Substitutions in a minibinder against an Arthrobacter nitrophenolicus response regulator

The target is a response regulator with a CheY-like receiver domain and a winged-helix DNA-binding domain from Arthrobacter nitrophenolicus, possibly represented here by a single domain.

Target sequence: MSAEKTAVVIEDDQDIAGLIKGVLGLCGIEAHTTASGEVGVISARQQVPDIVVLDHGLPGLNGLDVLRRIRSFSNMPVLMLTGYPHLADEFMAAGANAVMTKPFRPRSLMEHAQDMLAPHEGGA

Starting 65-residue minibinder: MSAVLRRLLEELERRIRRGKVSSRTKRRLFQLYRHAVQRAREAPDDEASIRKVQRLIDRIAELLD

Predicted complex (target, then binder):
């Protein structure tokens, strides 16, 4: 019996949100999804998830704005999703832990999530 | 639901059922399958909407490789 890991998924496309939730479930990660960047920030603060999966292309408060708000209170792992690969450096500079382009392969999502949740041994 | 999507979903279901994975994994894959069924039922009957659900089904199927 292992401790359950949790995620907040901020994605307004229902197809993609459900896919992410299901794939994370295969990894043993229970995901809460929201289509709203504003709700997503609140959820990240209140639920303190082990990972946030954050789409940049949100209506209203976009993913970069959400990332910046999360970074105002937490270093929690954030995986950015983007349809625009040229923005990856900007997301990393703003504090994203990884960036994945859409369309994404489900196994790539699994690998990123597992890497981000793996205990760092702290080789130092 | 379009006939194309129904056919694709039937094939996906068969592949999950035949898979040699744990009961827990199979239940999670069937949850993804049911998600795709719901999206297919809600999809408008136009080419772009049908193709979007086809892509979702393809992404789920990639987990079965």
């Amino acid at each position: 019996m292992s401790a359950e890991k949790t995620a907040v998924v901020i994605e307004d496309d229902q197809d993609i949100a459900g896919l992410i939730k299901g794939v994370l479930g295969l990894c043993g990660i229970e995901a809460h999804t929201t289509a709203s960047g504003e709700v997503g920030v609140i959820s990240a603060r209140q639920q303190v998830p082990d990972i946030v999966v954050l789409d940049h292309g949100l209506p209203g408060l976009n993913g970069l704005d959400v990332l910046r708000r999360i970074r105002s209170f937490s270093n929690m792992p954030v995986l950015m999703l983007t349809g625009y690969p040229h923005l990856a450096d900007e997301f990393m500079a703003a504090g994203a832990n990884a960036v994945m382009t859409k369309p994404f392969r489900p196994r790539s999502l699994m690998e990123h999530a597992q890497d981000m949740l793996a205990p760092h041994e702290g080789g130092a | 639901m379009s006939a194309v999507l129904r056919r694709l979903l039937e094939e996906l279901e068969r592949r999950i059922r035949r898979g040699k994975v744990s009961s827990r994994t199979k239940r999670r894959l069937f949850q993804l399958y049911r998600h795709a069924v719901q999206r297919a039922r809600e999809a408008p009957d136009d080419e772009a909407s049908i193709r979007k659900v086809q892509r979702l089904i393809d992404r789920i199927a990639e987990l079965l490789d």

All structures are predicted, and every binding outcome is inferred from them rather than measured.

1. K52Y, applied to the starting binder, is predicted to yield a much looser binder. Lys52, on binder helix 3, forms salt bridges with target Asp13 and Asp15, whereas the variant cannot be placed reliably on the target. A neutral ring probably cannot replace a positive charge at this acidic patch. The starting sequence remains the working design.

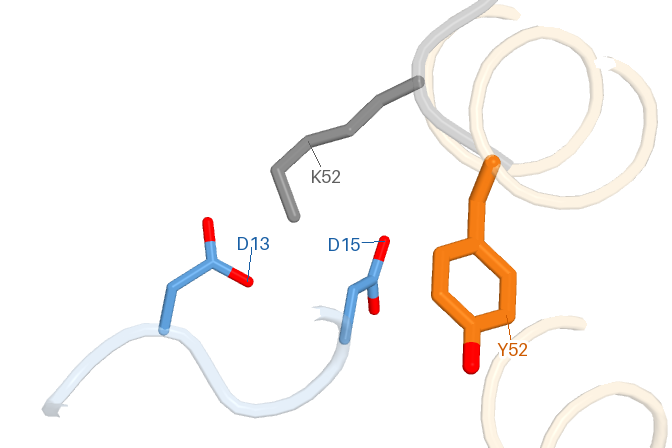
K52Y overlaid on the earlier design's pose, with the old side chain in gray, the new one in orange and target Asp13 and Asp15 in blue. Only one of the repeated predictions is pictured each time, with dashes for its possible hydrogen bonds; only those that persist from model to model count as bonds in the text.

2. Incorporating L63F is expected to reduce affinity sharply. Leu63, on binder helix 3, rests against target Leu26 and Pro106, and its backbone hydrogen-bonds to Arg107. Phenylalanine is also hydrophobic but gives no dependable binding mode, suggesting that size or shape matters here.

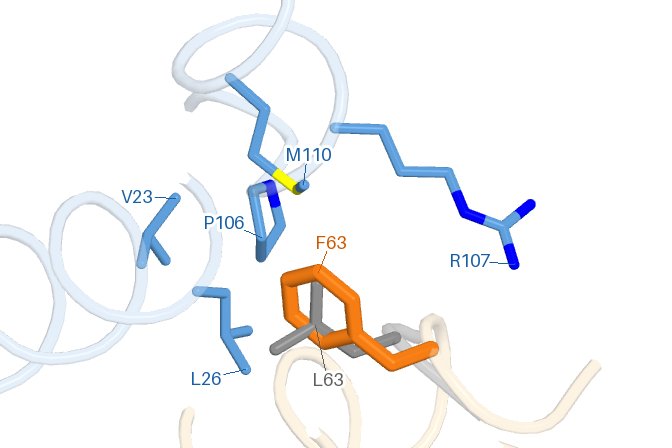
L63F with target Val23, Leu26, Pro106, Arg107 and Met110.

3. Following R39Q, the binder is predicted to bind far more weakly. Arg39, on binder helix 2, lies against target Gln14 and Asp15, hydrogen-bonding to the first and forming a salt bridge with the second. The variant's placement is uncertain, plausibly because glutamine lacks both the charge and the reach of arginine.

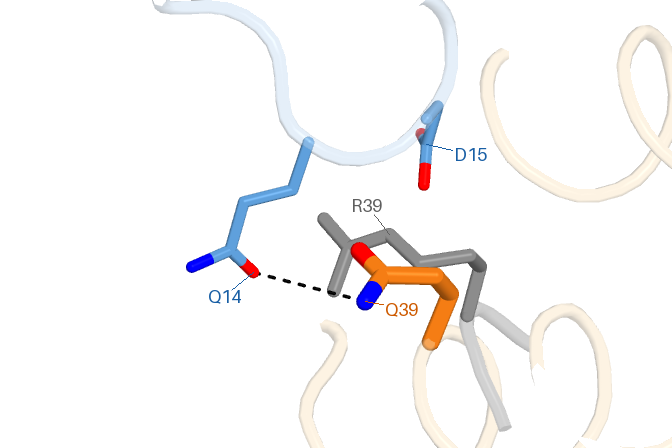
R39Q with target Gln14 and Asp15.

4. If L32N is introduced, modelled binding weakens greatly. Leu32, on binder helix 2, contacts Leu19 and Gly22 in a target helix, where glycine leaves room for a partner's side chain. No convincing complex emerges with asparagine, which is probably too polar to cover this surface.

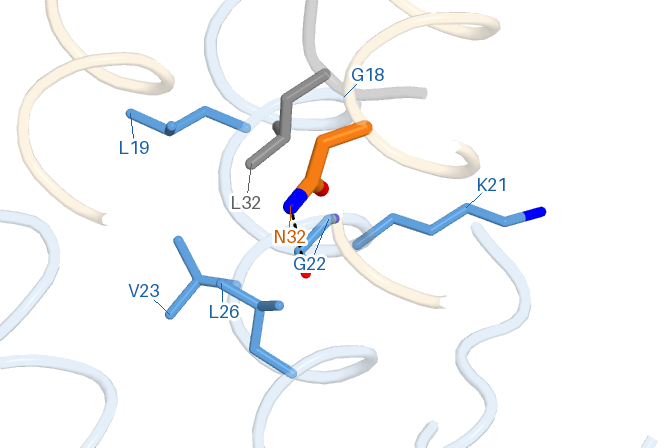
L32N with nearby target residues, including Leu19 and Gly22.

5. The L32H variant is predicted to show much weaker binding than the working design. Leucine's fit against target Leu19 and Gly22 gives way to an uncertain arrangement. Histidine offers more bulk than asparagine, but a flat, polar ring appears no better suited to the site.

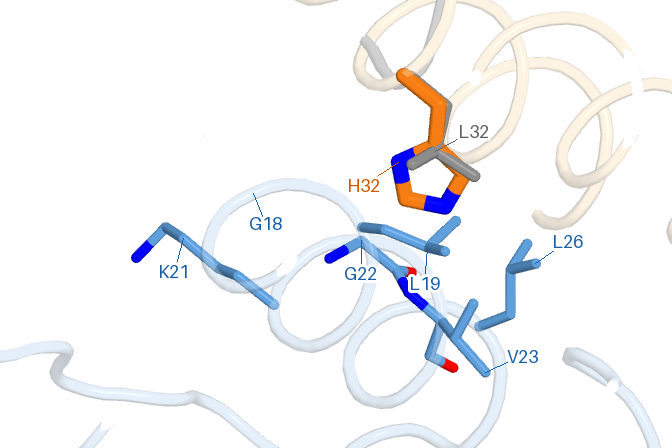
L32H overlaid on the earlier design's pose, with target residues including Leu19 and Gly22.

6. L32P is predicted to yield a far looser binder. The leucine that meets target Leu19 and Gly22 is again removed, and no reliable binding mode remains. Proline cannot donate a backbone hydrogen bond, so it may also distort binder helix 2.

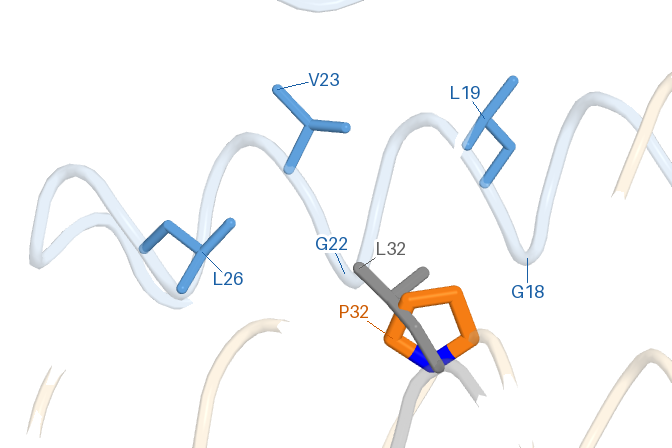
L32P overlaid on the earlier design's pose, with target residues including Leu19 and Gly22.

7. Incorporating R39F is predicted to reduce affinity severely. Phenylalanine can reproduce neither the hydrogen bond to target Gln14 nor the salt bridge to Asp15, and the complex is poorly defined. Together with R39Q, this suggests that neither bulk nor polarity alone replaces arginine.

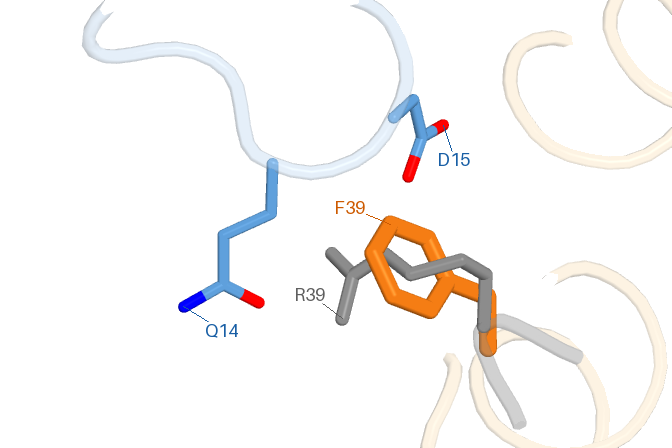
R39F overlaid on the earlier design's pose, with target Gln14 and Asp15.

8. Following E62D, computed binding is much weaker. Glu62, on binder helix 3, only grazes target Arg105, Pro106 and Arg107, yet the variant cannot be positioned with confidence. These slight contacts do not explain the loss, although aspartate's shorter reach or lower helix propensity may contribute.

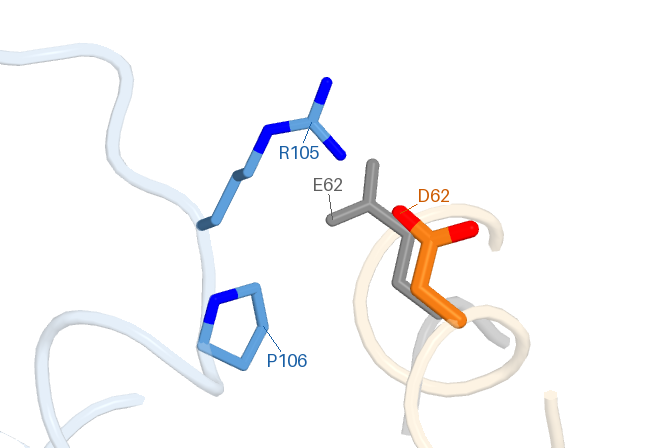
E62D with target Arg105 and Pro106.

9. If G19A is introduced, binding is predicted to improve. Binder position 19 lies in a loop and makes no persistent target contact as either residue. Elsewhere, binder Arg28 gains a salt bridge with target Glu30, and binder His35 gains a hydrogen bond to the backbone of target Gln14. The benefit seems indirect, perhaps because alanine restricts the loop's flexibility. G19A is carried into the working design.

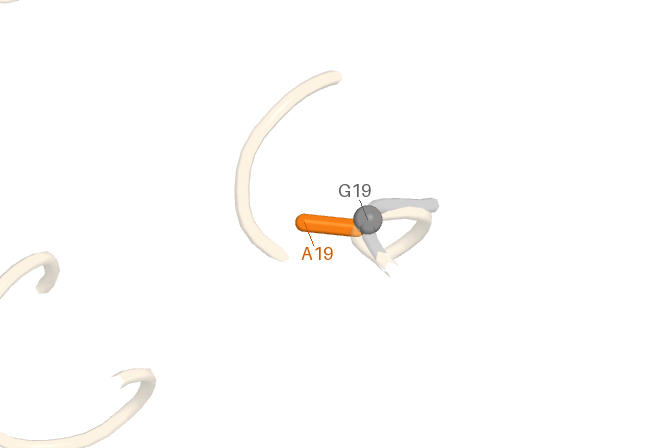
G19A, with no target residue close enough to be drawn.

10. The R59Q variant is expected to show stronger binding than the working design. On binder helix 3, glutamine keeps arginine's packing against target Leu19 and Pro106 and its hydrogen bond to the Phe104 backbone. The unchanged contacts do not explain the gain, though removing a positive charge near target Arg105 and Arg107 might ease repulsion. The working design now carries G19A+R59Q.

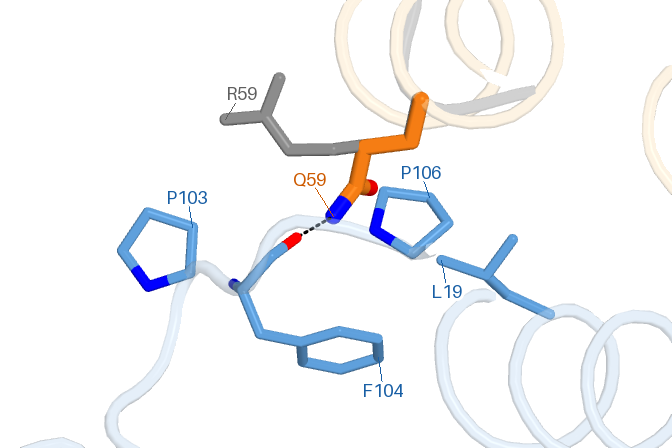
R59Q with target Leu19, Pro103, Phe104 and Pro106.

11. L32M, applied to this working design, yields much looser predicted binding. Methionine retains the contact with target Gly22 but loses Leu19. Binder Leu29 also loses target Leu26, and binder His35 loses its hydrogen bond to the target Asp15 backbone. Since even a hydrophobic replacement fares poorly, leucine's branched shape probably matters.

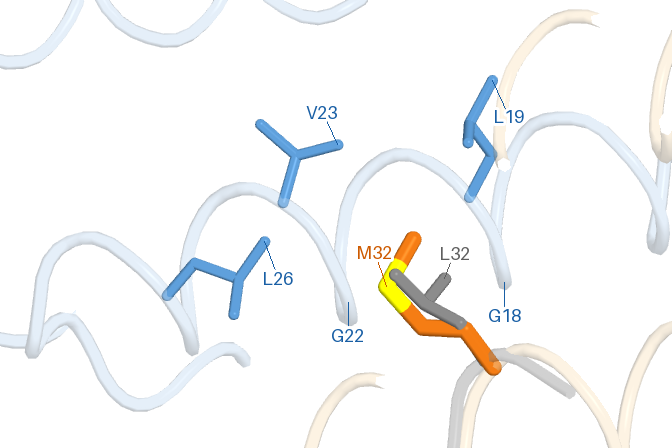
L32M with target residues including Leu19, Gly22 and Leu26.

12. Incorporating H35F is not expected to alter affinity appreciably. His35, on binder helix 2, hydrogen-bonds to the backbones of target Gln14 and Asp15 and sits against Gly18. Phenylalanine gives up those bonds but packs against both Asp15 and Gly18, which may compensate. The working design keeps histidine.

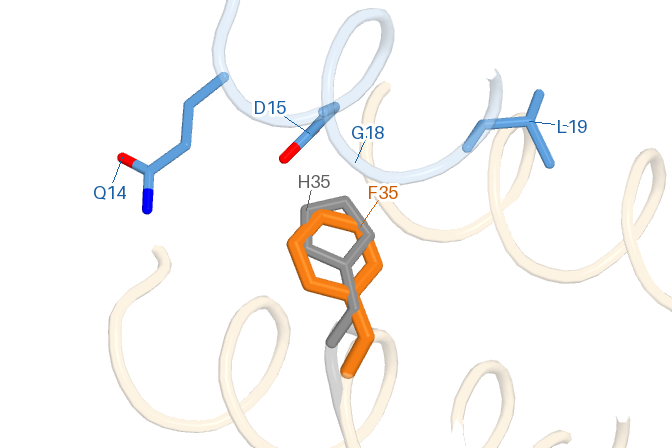
H35F with target Gln14, Asp15, Gly18 and Leu19.

13. Following R28F, the binder is predicted to bind more weakly. Arg28, on binder helix 2, lies across target Gly25 and Leu26, hydrogen-bonds to the Gly25 backbone and pairs with Glu30. Phenylalanine keeps only the packing, and neighbouring binder Leu29 loses contact with target Leu26. The rigid ring may disturb local packing, although this variant alone cannot separate that effect from the missing polar contacts.

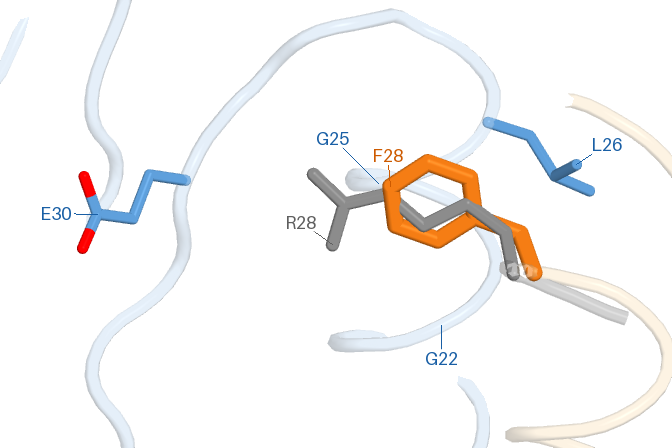
R28F with target Gly22, Gly25, Leu26 and Glu30.

14. If L63F is introduced into the G19A+R59Q design, modelled binding again weakens greatly. The ring keeps target Leu26 and Pro106 and also reaches Val23 and Met110. However, the backbone hydrogen bond to target Arg107 disappears, as does the salt bridge between binder Arg28 and target Glu30. The larger side chain may gain its extra packing by shifting the binder out of a better position.

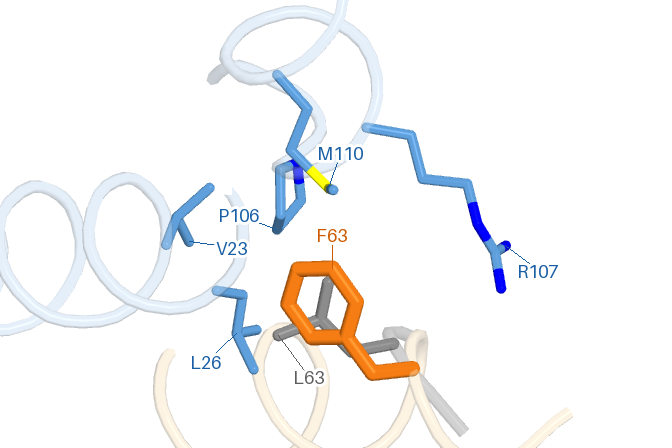
L63F with target Val23, Leu26, Pro106, Arg107 and Met110.

15. The R28Q variant is expected to bind on par with the working design. Glutamine preserves the packing against target Gly25 and Leu26 without the Gly25 hydrogen bond or the Glu30 salt bridge. Those polar contacts therefore seem dispensable, making disturbed packing the likelier explanation for R28F. Binder Arg28 is retained.

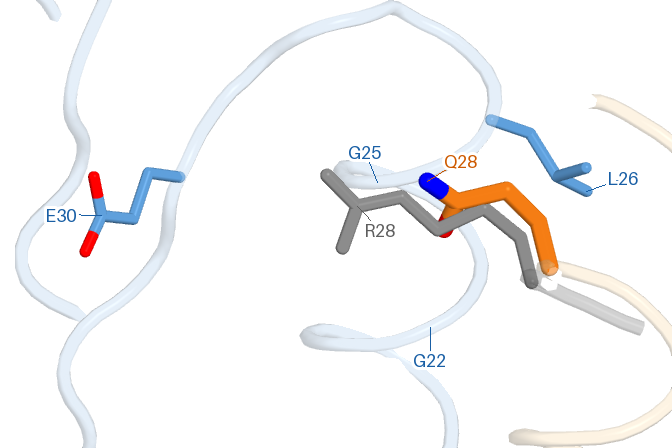
R28Q with target Gly22, Gly25, Leu26 and Glu30.

16. E42A yields a binder predicted to be roughly equivalent to the working design. Glu42, on binder helix 2, only brushes target Gln14, and alanine makes no lasting contact. The position appears peripheral, and the substitution is not carried forward.

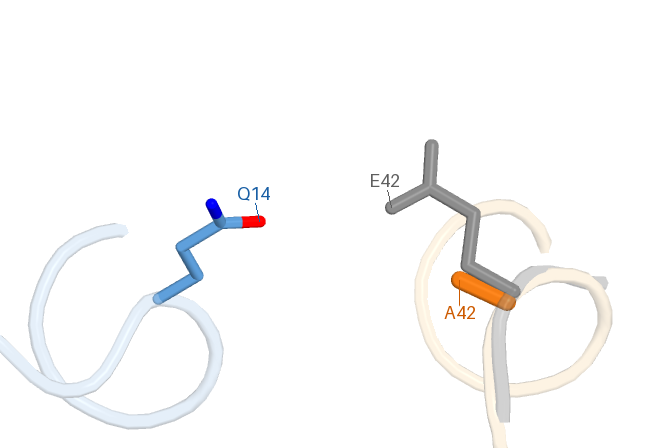
E42A with target Gln14.

17. Incorporating E62L is expected to reduce affinity sharply. In the working design, binder Glu62 forms a salt bridge with target Arg105, whereas the leucine variant has no well-defined binding mode. Taken with E62D, this suggests that both the charge and the length of glutamate matter.

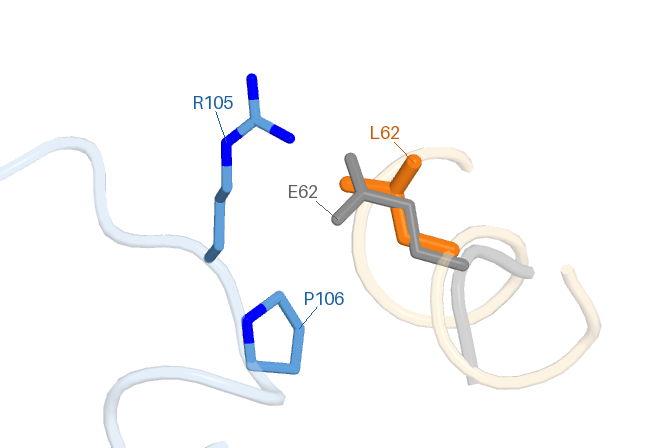
E62L with target Arg105 and Pro106.

18. Following L29F, predicted binding is weaker. Both side chains contact target Leu26 from binder helix 2, but with phenylalanine present, binder Leu63 loses its own contact with that residue. The ring may crowd a surface that the two leucines otherwise share.

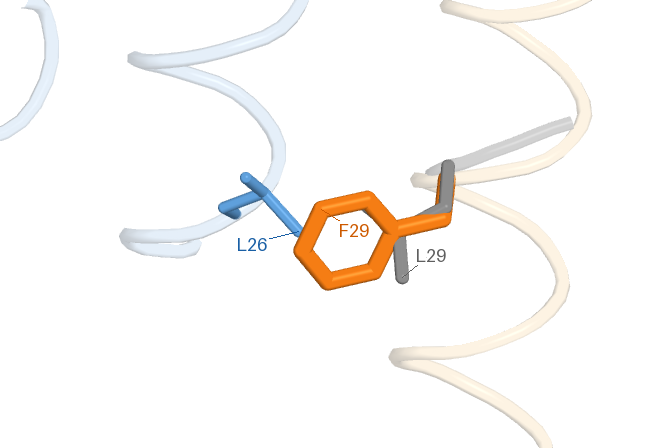
L29F with target Leu26.

19. If K52R is introduced, binding is predicted to weaken. The salt bridges from binder Lys52 to target Asp13 and Asp15 give way to a marginal contact with Asp15. Because the charge is preserved, lysine's length and compact amino group probably fit this acidic pair better.

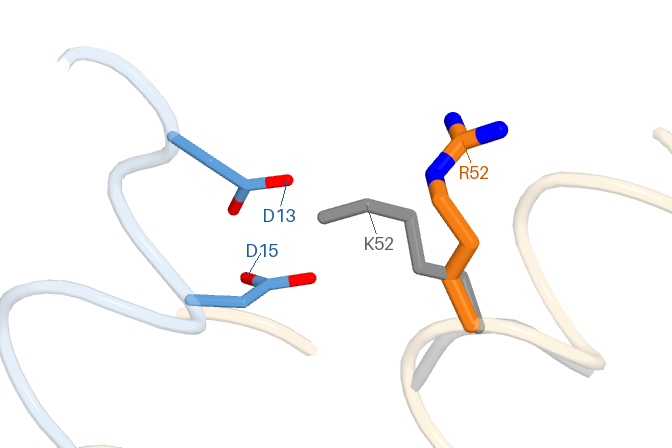
K52R with target Asp13 and Asp15.

The best design overall is G19A+R59Q, which has a confidently modelled interface and is predicted to bind far better than the starting binder.

Final sequence: MSAVLRRLLEELERRIRRAKVSSRTKRRLFQLYRHAVQRAREAPDDEASIRKVQRLIDQIAELLD

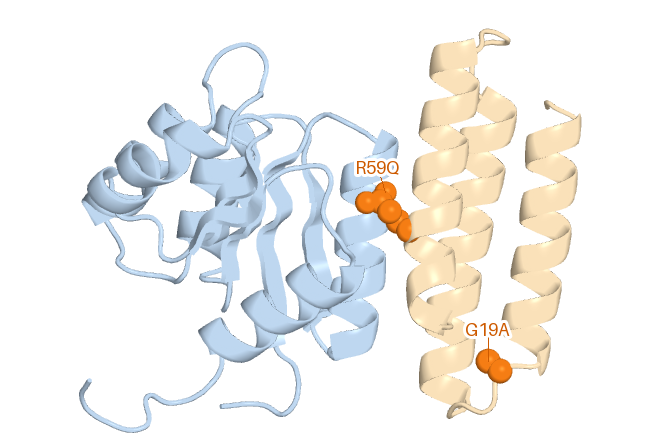
The final complex, with the target in pale blue, the binder in pale orange and the side chains changed by G19A+R59Q as orange spheres.

The predictions favor a binder that lays leucines from helices 2 and 3 over the nonpolar surface formed by target Leu19, Gly22, Leu26 and Pro106. In the models, binder Leu32 outperforms every replacement tried, and Leu29 and Leu63 are preferred to phenylalanine. Binder Leu56 also contacts target Asp15 and Leu19, but no variant tests it.

Around this core, the predictions favor complementary charges of a particular shape: binder Arg39 for target Gln14 and Asp15, binder Lys52 for target Asp13 and Asp15, and binder Glu62 for target Arg105. Glutamine is preferred to arginine at binder position 59, and alanine to glycine at loop position 19, while H35F, R28Q and E42A are each tolerated. The changes to avoid, on these predictions, are phenylalanine at binder positions 28, 29 and 63, replacement of Leu32, and removal of the charges at positions 39, 52 and 62. Even the conservative substitutions L32M, E62D and K52R lower the computed affinity.